Designing a minibinder for a Brassica glycolipid transfer protein domain

A tyrosine on a loop stands out in the largely helical site considered here. The site belongs to the target, a glycolipid transfer protein domain-containing protein from Brassica, and the binder is a 63-residue miniprotein with two helices.

Target sequence: MIDKDIEAGCVKKYGSHTRNLLKVKQGLEMIKVLCEELLATEGDDSLKDAAIKAYNQVLFPHHQYNIQKACATGLNSLPSKSLVLLLLGEAEETINVHLQSYVTASTPVIAYLDKLFLSKNLGIDW

Starting binder sequence: MKKLLKFFKDFAFSFAIIDGRVLVEDDGRDEDELIASLEEKKKLFDIAFDQFEKNKKEIEKNN

Predicted structure:
Amino acid sequence: MIDKDIEAGCVKKYGSHTRNLLKVKQGLEMIKVLCEELLATEGDDSLKDAAIKAYNQVLFPHHQYNIQKACATGLNSLPSKSLVLLLLGEAEETINVHLQSYVTASTPVIAYLDKLFLSKNLGIDW
Amino acid sequence: MKKLLKFFKDFAFSFAIIDGRVLVEDDGRDEDELIASLEEKKKLFDIAFDQFEKNKKEIEKNN
Repeated sequence: MIDKDIEAGCVKKYGSHTRNLLKVKQGLEMIKVLCEELLATEGDDSLKDAAIKAYNQVLFPHHQYNIQKACATGLNSLPSKSLVLLLLGEAEETINVHLQSYVTASTPVIAYLDKLFLSKNLGIDW
Repeated sequence: MKKLLKFFKDFAFSFAIIDGRVLVEDDGRDEDELIASLEEKKKLFDIAFDQFEKNKKEIEKNN
């Protein structure tokens, strides 16, 4: 996928497969950070707090100010952790296994993508 | 997939794709490019999540 973009000479172009893949990697990383923060915290506000931290760490540096403001509004609209779990039918005592499983399994995928971008001198800050 | 992780997937996708979404009314230049980019990001995100599931199984085998 990235190699095809390099061969076509369209790597960092808006809408390119390479740019889209980078944004998908950032999405996977946001989920990972969200899971890590939820594993580290407790309480009903932990979901919103974790989502804000994950966004600020992973996506915030790549967004324009007006996008940052819109995302902040969406993040502050998140319901409590217990309400979300109730609506999804998930039990709080069992979710930590799934959170940890995602963190463990996604880490090598994210690392592979980061390594791939760096090995082709593309960087990951865009 | 557990419902919680699917919720997180859909939530993170909403933020990750914003790069190509118009938040204010624009002149519409590059509109087709924006739509194609959004569709590709969704497809890639679904593929990456499927790869994550496969990697999860392989990591468990190797442990």

All structures and binding outcomes here are predictions from a modeled interface, not measurements. Each candidate mutates the baseline, the best binder so far, and its mutations are carried forward only if it ranks higher.

What does changing leucine 5 to methionine do? The mutation is predicted to be neutral. Neither the starting binder nor this first-helix variant can be placed reliably on the target, so there are no contacts to compare.

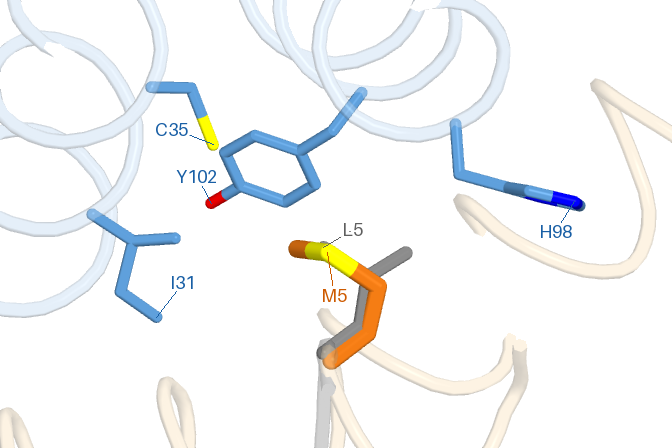
Leucine 5 to methionine, with the old side chain in gray, the new one in orange, and target residues Ile31, Cys35, His98 and Tyr102 in blue. The close-ups each come from a single predicted structure, whose polar contacts are dashed; some don't hold up in repeat predictions, and the text doesn't count them.

How does glutamate 33 to leucine, in the second helix, fare? It ranks about level with the baseline. The leucine rests against the target's loop tyrosine, Tyr14, but that contact brings no clear advantage.

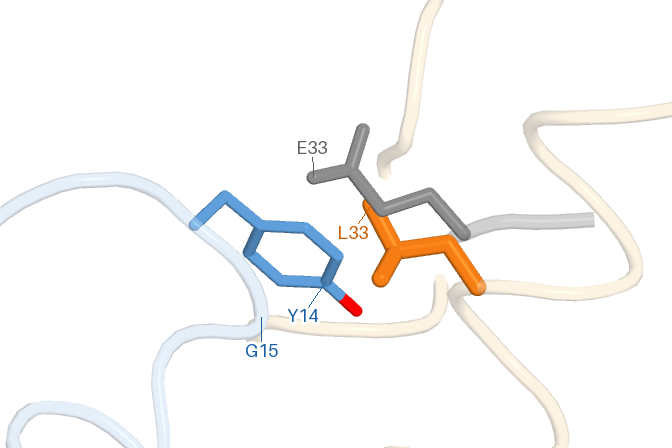
Glutamate 33 to leucine, beside target Tyr14 and Gly15.

Does phenylalanine 15 to asparagine make a difference? It is predicted to be harmless. The first helix trades an aromatic ring for a small polar group, but with neither version docking in a dependable way, the tie says little about this position.

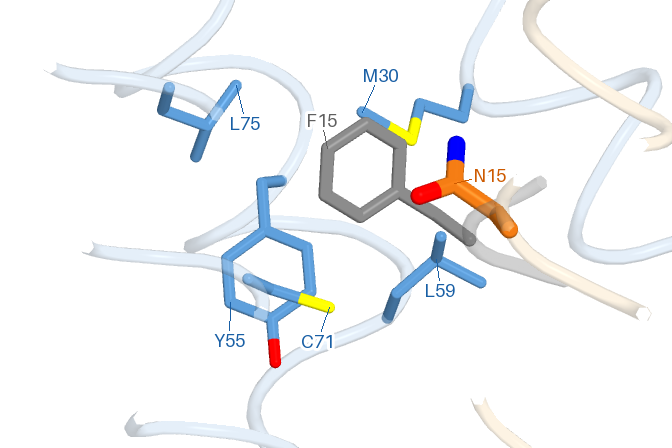
Phenylalanine 15 to asparagine, with target Met30, Tyr55, Leu59, Cys71 and Leu75.

What about isoleucine 18 to threonine together with lysine 41 to threonine? The pair, one mutation in each helix, is predicted to be neutral. The binder's placement remains uncertain, and the starting sequence is still the baseline.

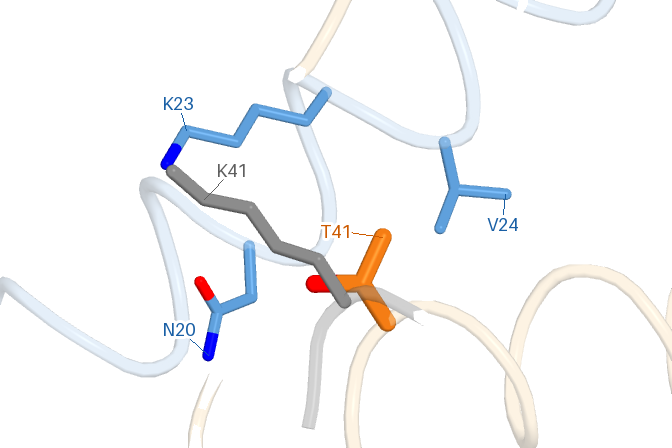
Lysine 41 to threonine, near target Asn20, Lys23 and Val24.

What follows from aspartate 27 to phenylalanine plus leucine 34 to valine? This candidate ranks far higher and becomes the baseline. The binder now has a well-defined placement, with Phe27 of the first helix against target Gln64 and Asn66, and Val34 of the second against target Tyr14. A ring plausibly offers more packing surface than a short, charged aspartate, but the two mutations arrive together and neither can take the credit alone.

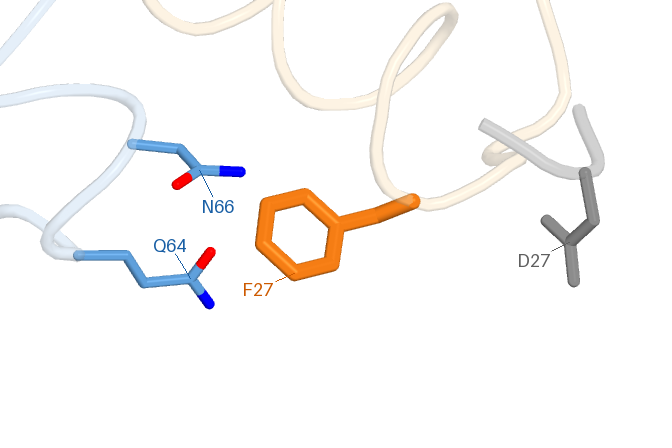
Aspartate 27 to phenylalanine, with the old binder laid onto the new pose beside target Gln64 and Asn66.

Does shortening glutamate 40 to aspartate matter? The mutation is predicted to be neutral and is not kept. From the second helix, either acid hydrogen bonds to target His17 and Asn20. Aspartate gives up packing against His17 while binder Leu44 gains it, so the interface changes little.

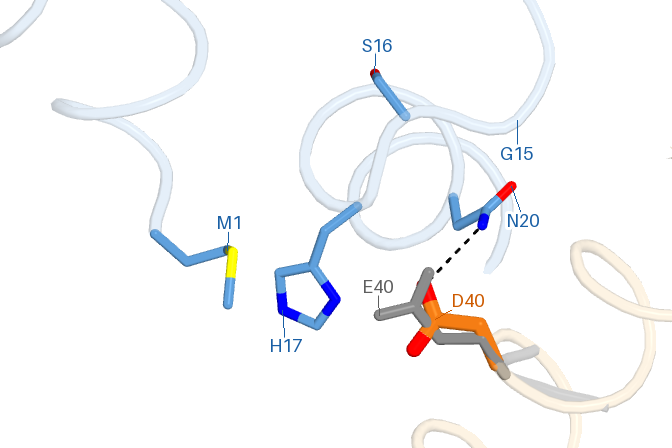
Glutamate 40 to aspartate, near target Gly15, Ser16, His17 and Asn20.

How does the binder respond to alanine 12 to serine with phenylalanine 52 to serine? The combination is predicted to be strongly deleterious. In the second helix, Phe52 lies against target Leu28, Tyr102, Ala105, Ser106 and Val109, of which serine reaches only Ala105. In the first helix, Ser12 keeps alanine's contact with target Ile31 and replaces packing on Gly27 with a hydrogen bond to its backbone. Small polar groups probably suit these largely nonpolar surfaces poorly, though the blame cannot be divided.

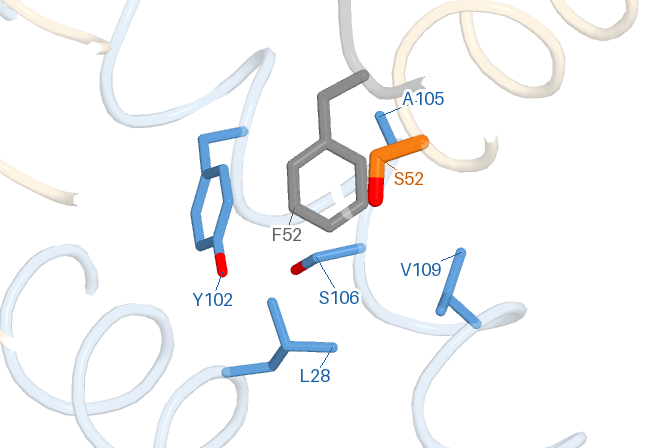
Phenylalanine 52 to serine, facing target Leu28, Tyr102, Ala105, Ser106 and Val109.

And phenylalanine 52 to valine, paired with lysine 41 to arginine? This candidate ranks about the same, leaving the baseline in place. Valine loses target Leu28 but retains the ring's other partners. Arg41 adds a hydrogen bond to target Asn20 and drops lysine's contact with Val24. The result suggests that position 52 can do without a ring if it stays nonpolar.

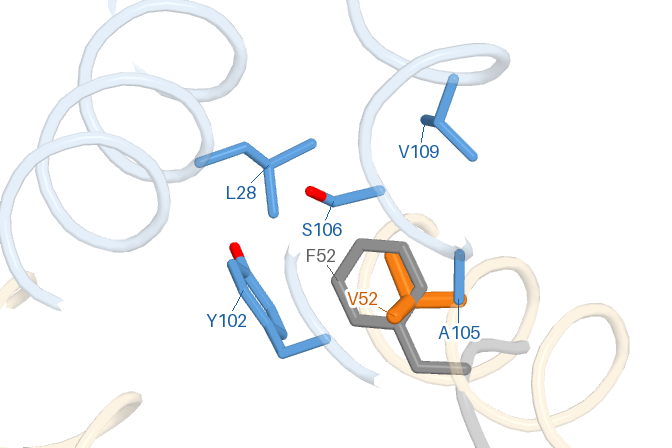
Phenylalanine 52 to valine, facing target Leu28, Tyr102, Ala105, Ser106 and Val109.

What is the effect of lysine 56 to valine, late in the second helix? It is predicted to improve binding and is carried forward. Lysine only grazes target His98 and Ser101, whereas valine sits against Ser101. Binder Ile59 also gains contact with target Thr104 and Ala105, and binder Glu60 with target Val97. A compact side chain may let this end of the helix settle closer.

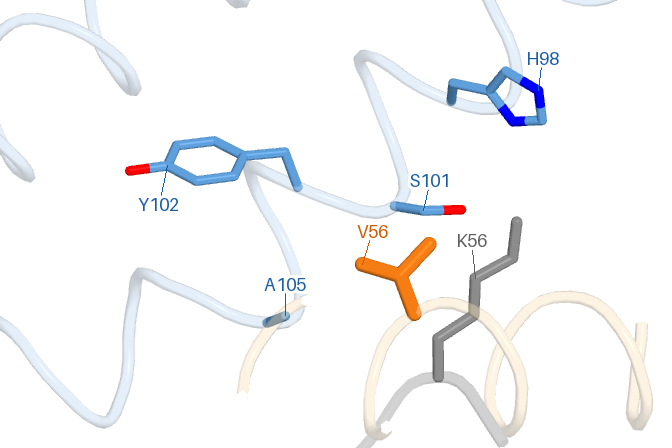
Lysine 56 to valine, with target His98, Ser101, Tyr102 and Ala105.

Where do phenylalanine 27 to tyrosine and lysine 41 to arginine leave the design? Together they are predicted to be neutral, and neither is kept. Tyr27 preserves the packing on target Gln64 and Asn66 and hydrogen bonds to the Asn66 backbone. Arg41 hydrogen bonds to target Asn20 but brings its positive charge near target Arg19, which may offset the new bonds.

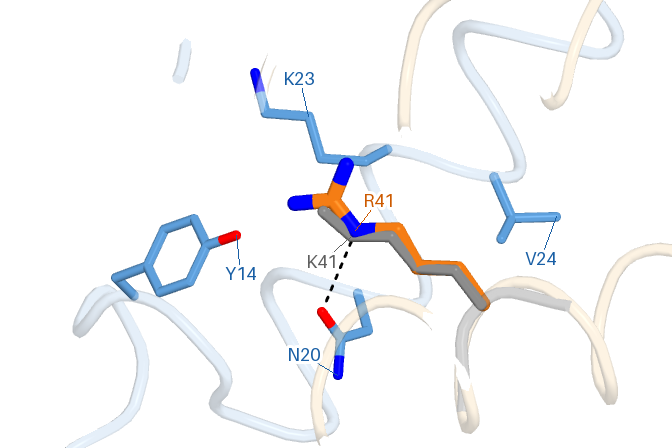
Lysine 41 to arginine, with target Tyr14, Asn20, Lys23 and Val24.

What happens on changing phenylalanine 11 to isoleucine? The candidate ranks far lower. From the first helix, the ring spans a hydrophobic patch formed by target Met30, Ile31, Leu34, Leu75 and Leu78, while isoleucine touches only Ile31. Both side chains are nonpolar, so the likely loss is one of reach and shape.

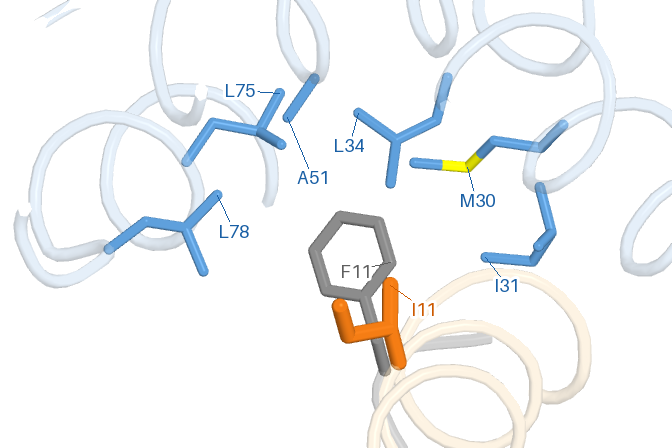
Phenylalanine 11 to isoleucine, among target Met30, Ile31, Leu34, Leu75 and Leu78.

How does phenylalanine 52 to isoleucine compare? It is predicted to be beneficial and joins the baseline. Isoleucine holds on to target Leu28, Tyr102 and Ser106 while releasing Ala105 and Val109. Elsewhere, binder Met1 and Leu5 gain target Tyr102 and binder Gln51 picks up Val109, although contacts with target Val97, His98 and Leu99 are lost. Isoleucine may be a good intermediate size, reaching Leu28 where valine does not, yet leaving its neighbors more room than a ring does.

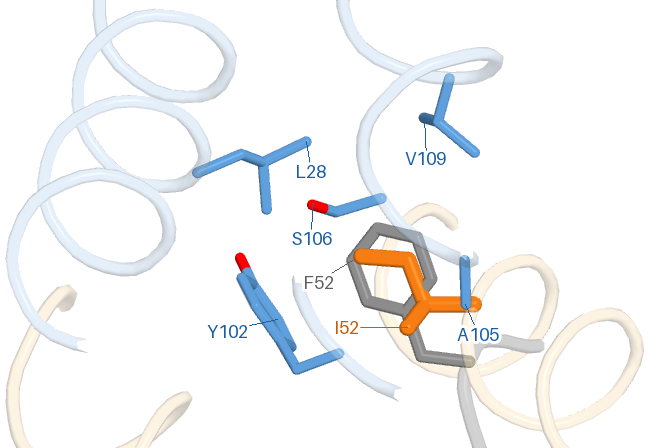
Phenylalanine 52 to isoleucine, facing target Leu28, Tyr102, Ala105, Ser106 and Val109.

What does glutamate 40 to asparagine do? This candidate is superior by the score and becomes the baseline. Asparagine keeps the hydrogen bond to target Asn20 but loses the bond to His17 and the packing on both, while binder Leu44 comes against His17. The contacts do not readily explain the gain. Since the similarly sized aspartate makes no difference, removing the negative charge may be what counts.

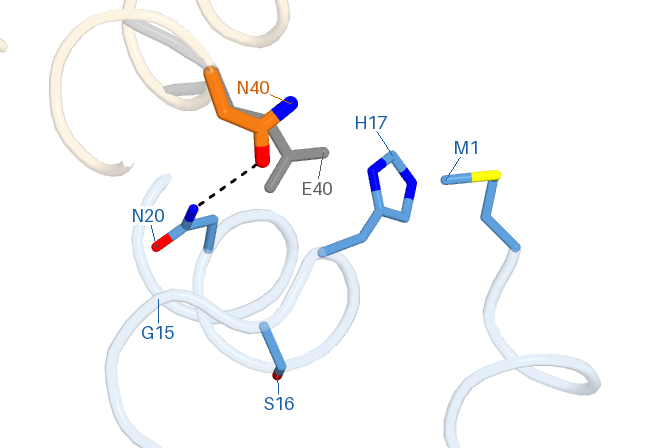
Glutamate 40 to asparagine, near target Gly15, Ser16, His17 and Asn20.

Do phenylalanine 8 to methionine and phenylalanine 27 to tyrosine shift the ranking? They are predicted to be harmless, and the baseline stands. In the first helix, Met8 keeps target Ile31 and Tyr102 but loses Cys35. Tyr27 again adds a hydrogen bond to the backbone of target Asn66, and again the candidate carrying it shows no net gain.

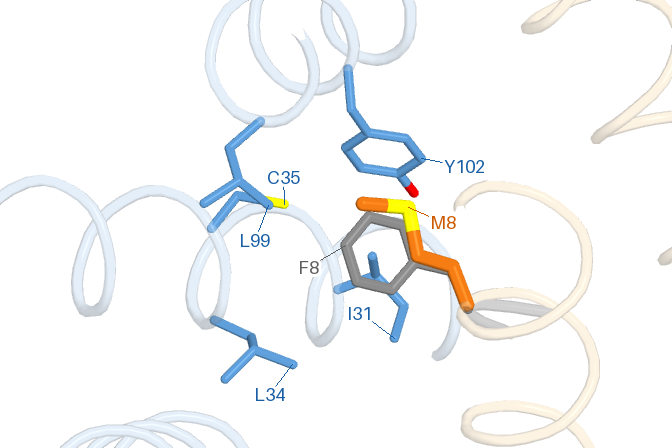
Phenylalanine 8 to methionine, with target Ile31, Leu34, Cys35, Leu99 and Tyr102.

What comes of asparagine 55 to glycine, in the second helix? It ranks level with the baseline and is not kept. Asparagine lies against target Ala105 and hydrogen bonds to its backbone, while glycine hardly reaches it. Either those contacts are worth little, or new ones compensate, such as binder Leu4 with target Leu88 and binder Phe8 with target Leu99.

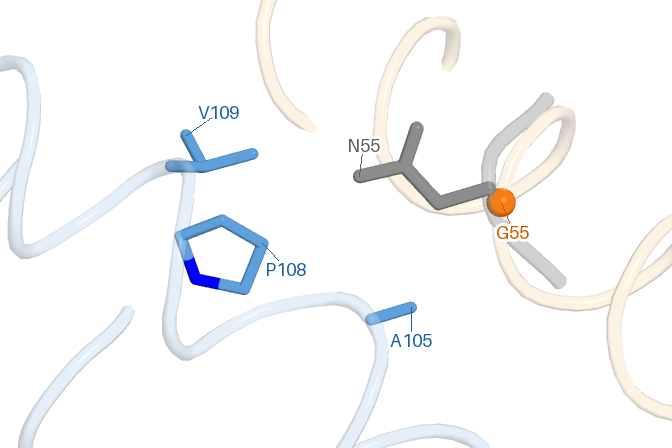
Asparagine 55 to glycine, beside target Ala105, Pro108 and Val109.

And lysine 41 to glycine, in the same helix? The mutation is predicted to impair binding. Lysine runs along target Asn20 and Lys23, whereas glycine makes only glancing contact with Asn20 and Val24, and binder Leu44 loses Val24 too. Lost packing and a more flexible helix are both plausible causes. The earlier tie with threonine here comes from a binder with no settled placement to disturb.

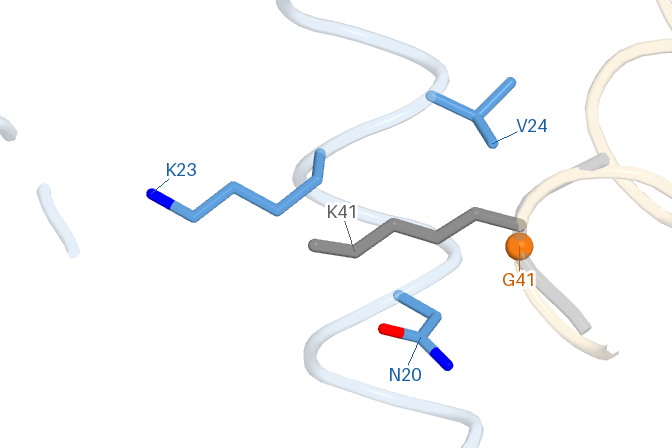
Lysine 41 to glycine, near target Asn20, Lys23 and Val24.

How does methionine 1 to arginine, at the binder's nonhelical tip, turn out? It is predicted to be very harmful. Methionine nestles against target His98, Ser101 and Tyr102. Arginine merely brushes target Glu90 and His98, and binder Leu5 loses its contact with Tyr102. This partly aromatic surface seems to prefer a flexible nonpolar chain to a charged one.

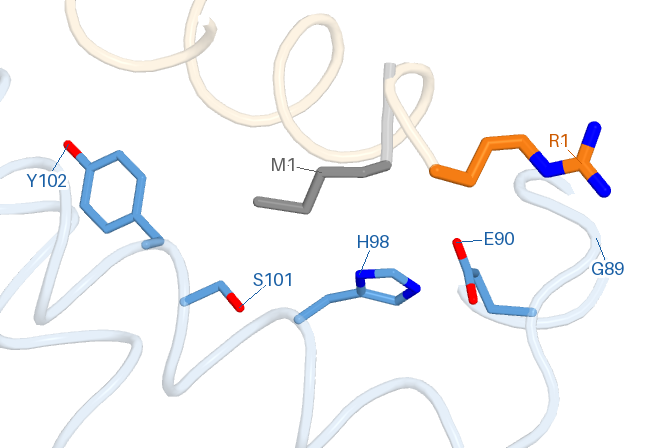
Methionine 1 to arginine, with target Glu90, His98, Ser101 and Tyr102.

What about aspartate 19 to glutamate combined with arginine 29 to valine? The pair is predicted to be helpful, and both mutations are kept. In the first helix, Glu19 retains aspartate's contact with target Ile67 and, being longer, forms a salt bridge with the target's Arg19. In the binder's loop, Arg29 leans on target Tyr14, whereas valine has no lasting partner. The salt bridge could outweigh that loss and the new proximity of binder Lys41 to target Arg19, but neither mutation is tested alone.

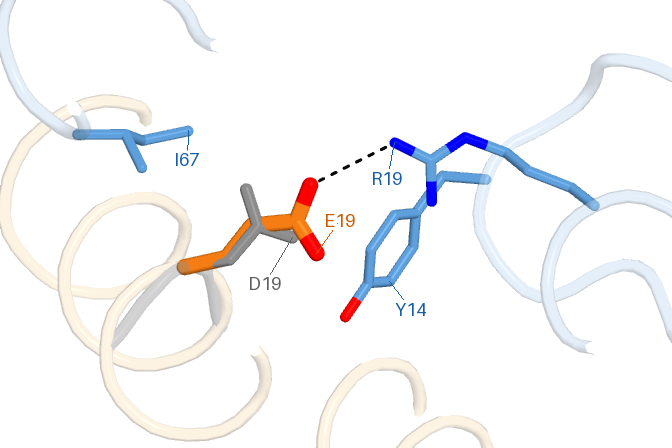
Aspartate 19 to glutamate, with target Tyr14, Arg19 and Ile67.

That candidate is the best overall, ranking far higher than the start with a confidently predicted interface. It carries aspartate 19 to glutamate, aspartate 27 to phenylalanine, arginine 29 to valine, leucine 34 to valine, glutamate 40 to asparagine, phenylalanine 52 to isoleucine and lysine 56 to valine.

Final binder sequence: MKKLLKFFKDFAFSFAIIEGRVLVEDFGVDEDEVIASLENKKKLFDIAFDQIEKNVKEIEKNN

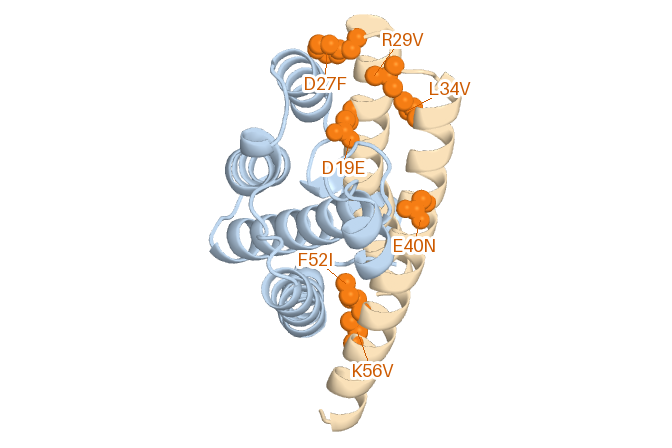
The whole final complex, with the target in pale blue, the binder in pale orange, and side chains that differ from the start as orange spheres.

Against this target, the predictions favor a hydrophobic face with side chains sized to their sites. Binder position 11 does best with the reach of phenylalanine across the patch around target Met30, Leu34 and Leu78, flanked in the model by binder Phe8 and Phe15. Around target Ser101 and Tyr102, the favored binder residues are methionine at 1, isoleucine at 52 and a compact valine at 56. Toward the binder's loop, Phe27 and Val34 are favored as a pair, the first meeting target Gln64 and Asn66 and the second target Tyr14.

Along the polar stretch at target Arg19 and Asn20, the predictions favor an uncharged hydrogen-bonding residue at binder position 40, a long side chain at 41, and glutamate at 19 together with valine at 29. They disfavor trimming the ring at 11 to isoleucine, arginine at 1, glycine at 41, and serines at 12 and 52 together. They also give little reason to chase hydrogen bonds for their own sake, since several candidates that add them rank no higher.